Side-chain requirements of a minibinder for a Xanthobacter invasion associated locus B family protein

The target, an invasion associated locus B family protein from Xanthobacter, had the sequence: MLRPALAVATLLALAAPAAAQQKMIWHMQEYDDSAALVFGVPETEEVTIFFLCKPGTPGLTVQSVIGSKGLEKDADTRLILTAGSIKKSFAGKGIPNEESGSVDVEAPAQLADLKALAKAGGTLTIEVKGAKRGVSLSGIAPVAAKFEAACAKPKS

The starting design, a 65-residue minibinder, had the sequence: VSEEVVRESLERITRSPQARSSASAFREALRLLKTELRVGGEFTEEEIDEIAERAFRLFEREYLQ

This is the structural model for those sequences.
């Protein structure tokens, strides 16, 4: 006696379909006087890291949102990118991001650095002040080739 | 910062149909523009922030209303 035989578990009201979150991908944007190789959700503010060039100007700029906690405007910091056995360290500065209220890291970089990291493949680890985030390098190769071509165009 | 500079910045971004399609798309393009302007060295950081803010306000009025 005393077998509570009941449990109409109607608790799974829903697995509400998780709002379909757009996937972060490597994509490229090109404007009149610049090109960018971006890891983020296209056409949104959701960007993890990007590389920017101005045609006719040597070098790249890299910007990352990783590690903004405790980073102040204009603070010197290192941006460290690792893929496989390739490790590149960039002398960066804190840049305010008024949209998020954070401070992003921006550093000069070289196309050769990007190419070495992309060739290594796998996971790109982004490190600032000990904060780390891995992103997939899957899909970067064809987009990086387009980016390189855009960077090589003459300045108009 | 002159109105001409702000208008030119707005025009550069809005040439892309994707960039003018939403506030989020415009803001992504604006972030890249701010980085380009910083690399170019013509403007101070305060001027770049002013350009970006004023360009977004014009975008809001002219494209999002």
């Amino acid at each position: 006696m005393l077998r509570p035989a009941l449990a109409v578990a109607t608790l799974l009201a829903l697995a509400a379909p998780a709002a379909a979150q757009q996937k972060m991908i490597w994509h490229m944007q090109e404007y009149d006087d610049s090109a960018a190789l971006v890891f983020g959700v296209p056409e949104t503010e959701e960007v993890t890291i990007f590389f920017l060039c101005k045609p006719g100007t040597p070098g790249l700029t890299v910007q990352s949102v990783i590690g903004s906690k405790g980073l102040e405007k204009d603070a010197d910091t290192r941006l460290i990118l690792t893929a496989g056995s390739i490790k590149k360290s960039f002398a960066g500065k804190g840049i305010p991001n008024e949209e998020s209220g954070s401070v992003d890291v921006e550093a000069p970089a070289q196309l050769a650095d990007l190419k070495a990291l992309a060739k290594a493949g796998g996971t790109l680890t982004i490190e600032v002040k000990g904060a780390k985030r891995g992103v997939s390098l899957s899909g970067i190769a064809p987009v990086a080739a387009k980016f390189e071509a855009a960077c090589a165009k003459p300045k108009s | 910062v002159s109105e001409e500079v702000v208008r030119e910045s707005l025009e550069r971004i809005t040439r892309s149909p994707q960039a003018r399609s939403s506030a989020s798309a415009f803001r992504e393009a604006l972030r890249l523009l701010k980085t380009e302007l910083r690399v170019g060295g013509e403007f101070t950081e305060e001027e770049i922030d002013e350009i970006a803010e004023r360009a977004f306000r014009l975008f809001e009025r002219e494209y999002l209303q």

The site lay across several target strands and their adjoining loops. Its largely nonpolar centre included Y31, A36, V38, V47, F50 and L52, and its mostly acidic rim included D32, D33, E43, E45, E98, E99, D104 and E106. The binder met this surface chiefly through its second helix. All structures and binding outcomes described here were computed, and none was measured. Each mutant was compared with the parent sequence, meaning the best design up to that point.

The predicted binding verdict on G40E was essentially no change. Binder G40, on helix 2, had no stable contact, whereas glutamate lay against target K54 and formed a salt bridge with it. Elsewhere, binder S24 gained contact with target T44, and binder R31 lost its hydrogen bond to target Q63. The new charge pair brought no net benefit, and the mutation was not kept.

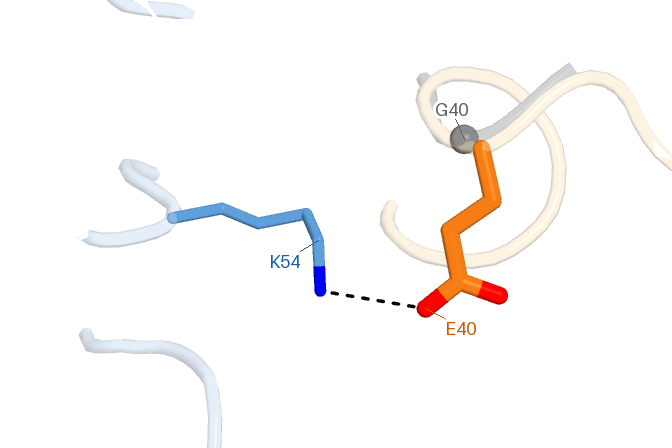
G40E beside target K54, with the old side chain in gray, the new one in orange and the target residue in blue. The close-ups each come from a single predicted structure, whose polar contacts are dashed; the text goes by what most predictions agree on, which may be fewer bonds.

In terms of modelled binding, R38H made the binder far inferior to the parent sequence. This helix 2 arginine had rested on target I95 and E106 and formed a salt bridge with the latter. The mutant could not be placed reliably on the target, but histidine, being shorter and mostly uncharged, would presumably struggle to do either job.

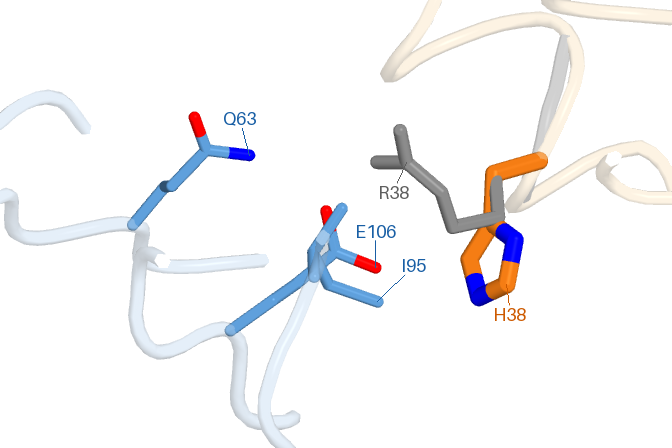
R38H superimposed on the parent complex, near target Q63, I95 and E106.

Per the model, T35N probably lowered affinity sharply. Binder T35, on helix 2, had sat against target F50, L52 and T61 while hydrogen bonding to Q63. No dependable binding mode emerged for the mutant. Asparagine can also form hydrogen bonds, so the likelier deficit was the loss of threonine's methyl group and branched shape.

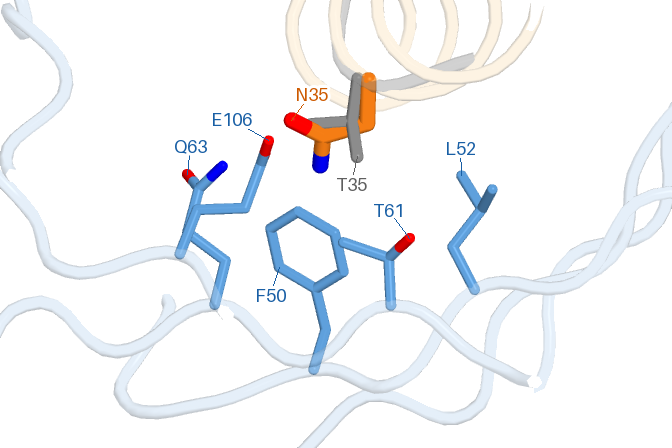
T35N superimposed on the parent complex, among target F50, L52, T61 and Q63.

For S21A, the computed verdict was that binding held steady. Both serine and alanine at this binder loop position only grazed target E43, which fitted the indifferent result, although binder R31 lost its polar links to target Q63 and D104. The parent sequence was retained.

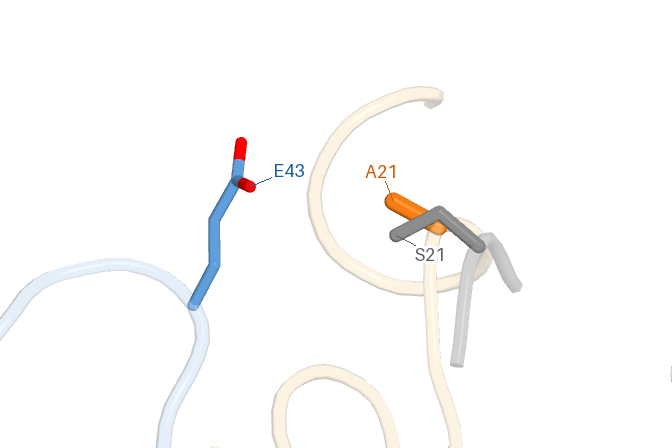
S21A beside target E43.

R38N/E45Q/D49E left the binder inferior to the parent sequence in predicted binding. Besides removing the arginine that paired with target E106, it altered helix 3, where binder E45 had formed a salt bridge with target K73 close to target D74, and binder D49 had lain near target E98. The mutant's placement was uncertain. Losing R38 was a plausible cause, given R38H, but the three effects could not be separated.

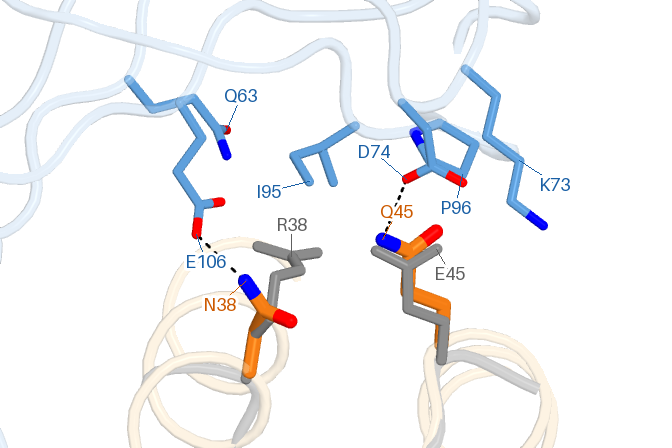
R38N and E45Q with target K73, D74, I95 and E106.

According to the model, T35H greatly reduced affinity, and no trustworthy complex was obtained. A bulky, polar ring probably fitted poorly where threonine had met target F50, L52 and T61. Together with T35N, this suggested that the position needed a compact side chain with some nonpolar surface.

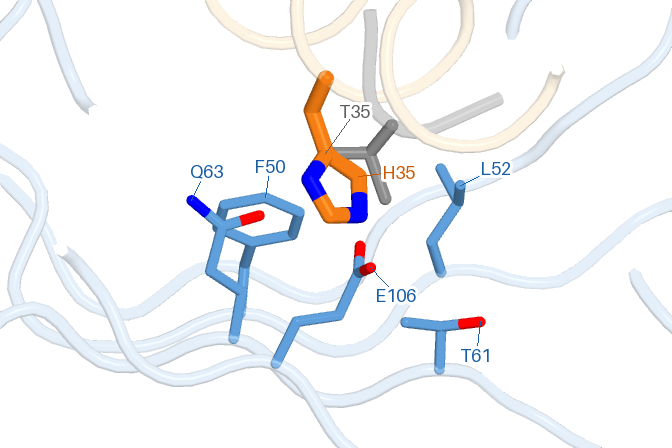
T35H among target F50, L52, T61 and Q63.

The verdict on R31A/G40K/D49K was that predicted binding worsened. Binder R31, on helix 2, had lain on target F50, hydrogen bonded to Q63 and paired with D104, interactions that alanine is ill equipped to replace. The lysines replaced a glycine without stable contacts and an aspartate near target E98. With the mutant's geometry unresolved, none of the three mutations could be singled out.

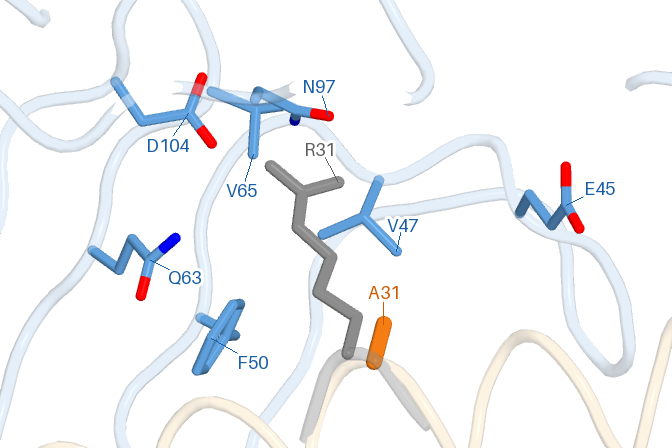
R31A with target V47, F50, Q63 and D104.

As a partner for the target, the D49I mutant was predicted to be far inferior to the parent sequence, and it had no well-defined docking position. Binder D49, on helix 3, had been close to the like charge of target E98, so removing its charge might have seemed helpful. The contacts did not explain the loss.

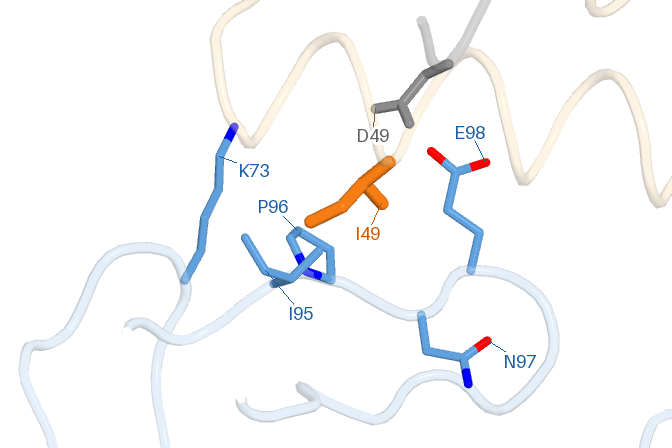
D49I superimposed on the parent complex, near target K73, N97 and E98.

The model indicated that R15N/A29F/L32I lowered affinity severely. Binder R15, on helix 1, had paired with target D32. On helix 2, binder A29 had touched target Y31, and binder L32 had nestled among target Q29, Y31, A36 and F50. A lost salt bridge or crowding by phenylalanine could have contributed, but there was no reliable mutant complex to check either idea against.

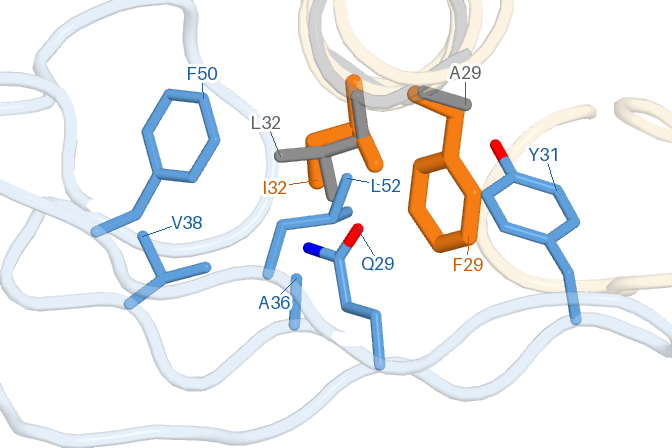
L32I and A29F with target Q29, Y31, A36 and F50.

For S22K, the computed verdict was much worse binding. This binder loop serine had only brushed target E43, and the mutant could not be positioned with confidence, so the contacts offered no explanation. A positive charge near the acidic rim was evidently no guarantee of a gain. The starting design remained the parent sequence.

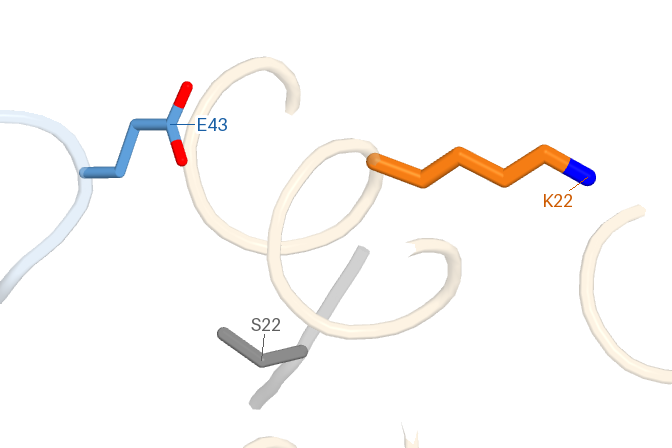
S22K superimposed on the parent complex, beside target E43.

In terms of predicted binding, E28M made the binder far superior to the parent sequence. The glutamate, on helix 2, had hydrogen bonded to target H27 and Q29 and to the backbone of target E43 and T44. Methionine instead lay against target V38, T44, E45 and V47. It probably helped both by covering the two valines and by removing a negative charge from beside an acidic loop, outweighing the lost hydrogen bonds. Binder R12 also gained a salt bridge to target D32, and binder S24 a contact with target T44, while binder A29 lost contact with target Y31 and binder R31 its hydrogen bond to target Q63. This mutant became the parent sequence.

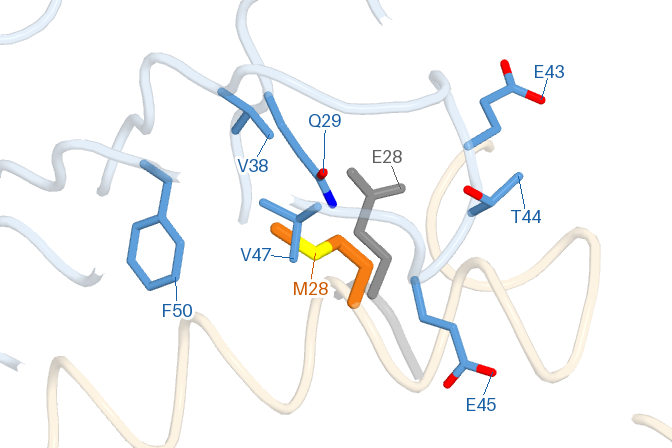
E28M among target V38, E43, T44, E45 and V47.

Per the model, S16A/T35V/E36L probably boosted affinity. In the binder loop, S16 had scarcely reached target E30, whereas alanine rested on target Y31. Binder V35 gave up the hydrogen bond to target Q63 but kept the contacts with F50, L52 and T61 and added E106, consistent with shape mattering more than the hydroxyl. Binder E36, on helix 2, had hydrogen bonded to target Y31 and S34 and paired with K54, whereas leucine lay against S34, L52 and K54. Binder R12 shifted its salt bridge from target D32 to D33, and binder Q18 and S21 gained hydrogen bonds to the target E30 backbone and target E43, respectively. Broader nonpolar contact may have explained the gain, although no single mutation could be credited. All three were carried into the new parent sequence.

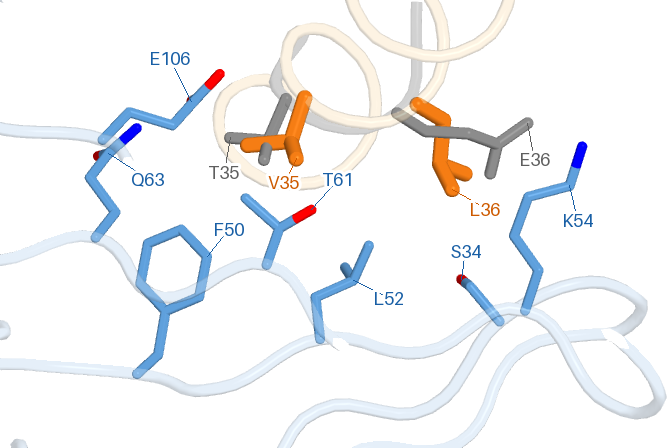
T35V and E36L with target S34, F50, L52, K54 and T61.

The predicted verdict on L32I alone was roughly unchanged binding, and it was not adopted. Binder L32 had contacted target Y31, A36, F50 and L52. Isoleucine kept only Y31 and L52, but binder M28 now reached target F50, perhaps compensating. This tolerance hinted that R15N or A29F had driven the earlier loss, although the parent sequence had since changed.

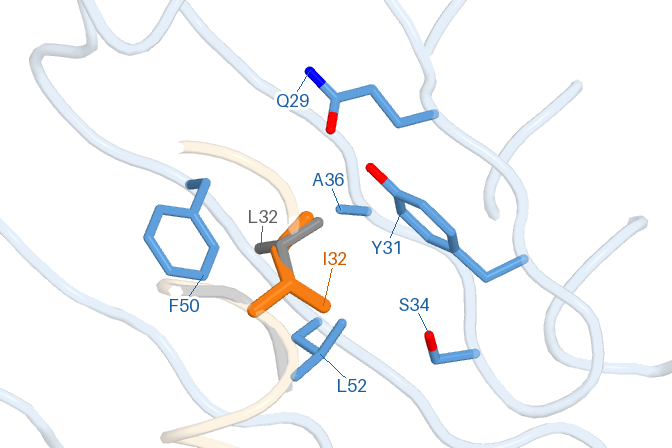
L32I among target Y31, A36, F50 and L52.

For binding the target, A19L was expected to leave the binder far inferior to the parent sequence. Leucine at this loop position pressed against target Y31, which alanine had hardly reached. However, binder A16 lost its own contact with that tyrosine, and binder Q18 and S21 lost their hydrogen bonds to the target. The larger side chain seemed to gain one contact at the cost of unseating the loop.

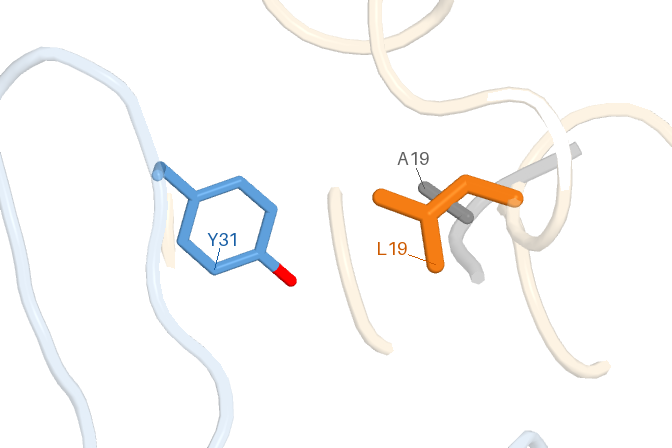
A19L beside target Y31.

By the model's estimate, R15H/R31M/L32R lowered affinity. Binder H15 made a hydrogen bond to target D32 in place of a salt bridge. Binder M31 touched target E45 and F50 but lacked arginine's links to Q63 and D104. Binder R32 gained a salt bridge to target D33 and a hydrogen bond to S34 while leaving A36 and F50, and the hydrogen bonds to target E43 and E45 were rearranged. The new polar contacts apparently did not repay these losses, though each mutation's share was unknown.

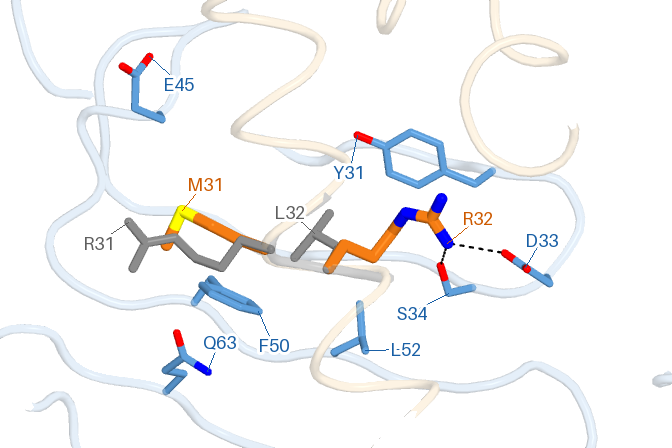
R31M and L32R with target D33, S34, E45, F50 and Q63.

The computed verdict on A19L/R27K/M28N was that binding worsened greatly. On helix 2, binder K27 touched target E99 and lacked arginine's salt bridge to target E45. Binder N28 kept only target E45 among methionine's partners, leaving both valines. Binder L19 had no stable contact, and the loop contacts lost with A19L alone disappeared again, while binder K34 gained a salt bridge to target E98. Because A19L was very damaging by itself, the cost of the other mutations remained uncertain.

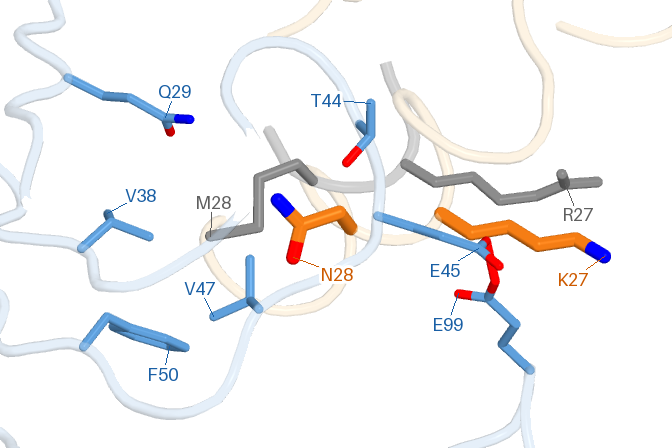
M28N and R27K with target V38, T44, E45, V47 and E99.

In modelled binding, R38M made the binder far inferior to the parent sequence, with no credible docked arrangement. Methionine is long enough that it might have mimicked arginine's contact with target I95, but it cannot form a salt bridge with target E106. As with histidine and asparagine, the result pointed to a need for positive charge at the end of a long side chain.

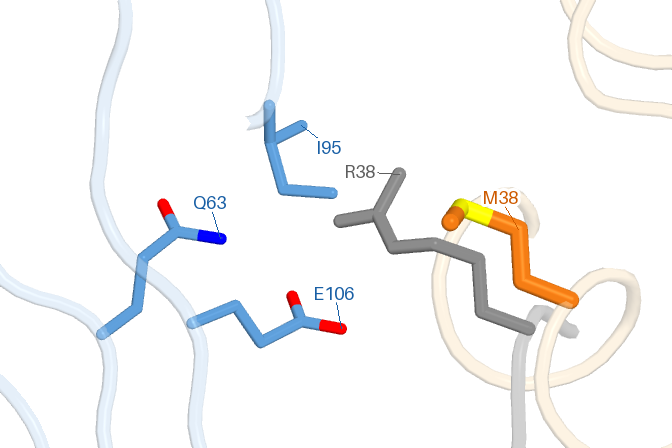
R38M superimposed on the parent complex, near target Q63, I95 and E106.

The model suggested that S24W lowered affinity. Binder S24, early in helix 2, had touched target T44 and hydrogen bonded to the backbone of target E45, whereas tryptophan kept only the T44 contact. Binder Q18 and S21 also lost their interactions with target E43, and binder R27 its salt bridge to target E45. The large ring probably prevented a close approach to this target loop.

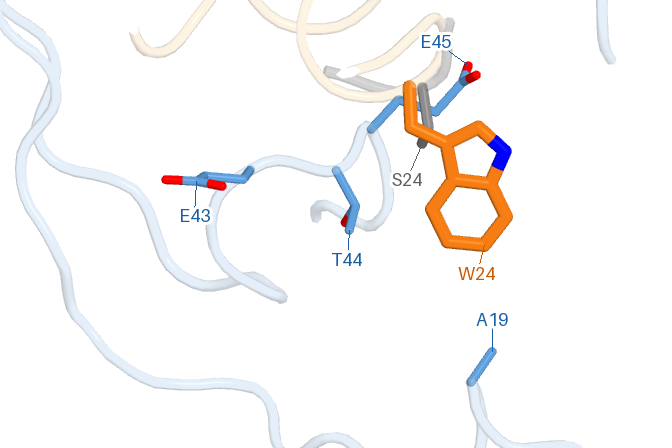
S24W beside target E43, T44 and E45.

The best design overall was the starting design with S16A/E28M/T35V/E36L. It was predicted to bind far better than the start, with a confidently modelled interface, and its sequence was: VSEEVVRESLERITRAPQARSSASAFRMALRLLKVLLRVGGEFTEEEIDEIAERAFRLFEREYLQ

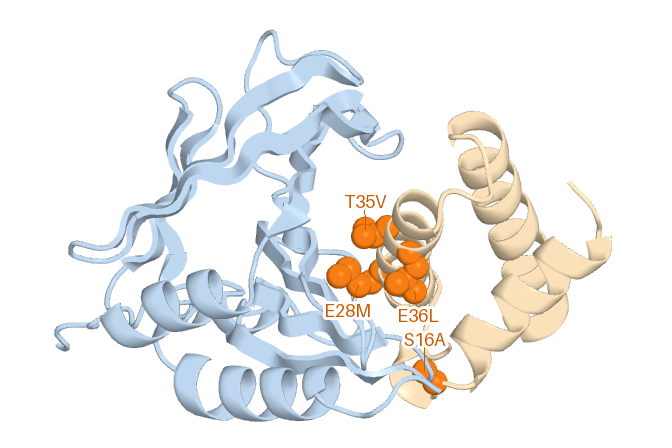
The whole final complex, with the target in pale blue, the binder in pale orange and the side chains that differ from the start as orange spheres.

Taken together, the predictions favored a binder whose second helix laid nonpolar side chains on the centre of the site. The clearest gain came from methionine at binder position 28, against target V38 and V47. Leucine or isoleucine served at position 32, and a small branched residue, threonine or valine, at 35. Binder V35, L36 and A16 were favored as a group. Around this core, arginines met the acidic rim. The best supported was binder R38 with target E106, while binder R15, R27 and R31, paired with target D32, E45 and D104, were changed only in combinations. Small residues were preferred at binder positions 19, 22 and 24.

The predictions disfavored enlarging those three small residues, placing asparagine or histidine at position 35, keeping glutamate at 28, replacing R38, or introducing isoleucine at 49. An added contact or salt bridge was not enough in itself, and the favored designs extended nonpolar contact while keeping a network of polar interactions around it.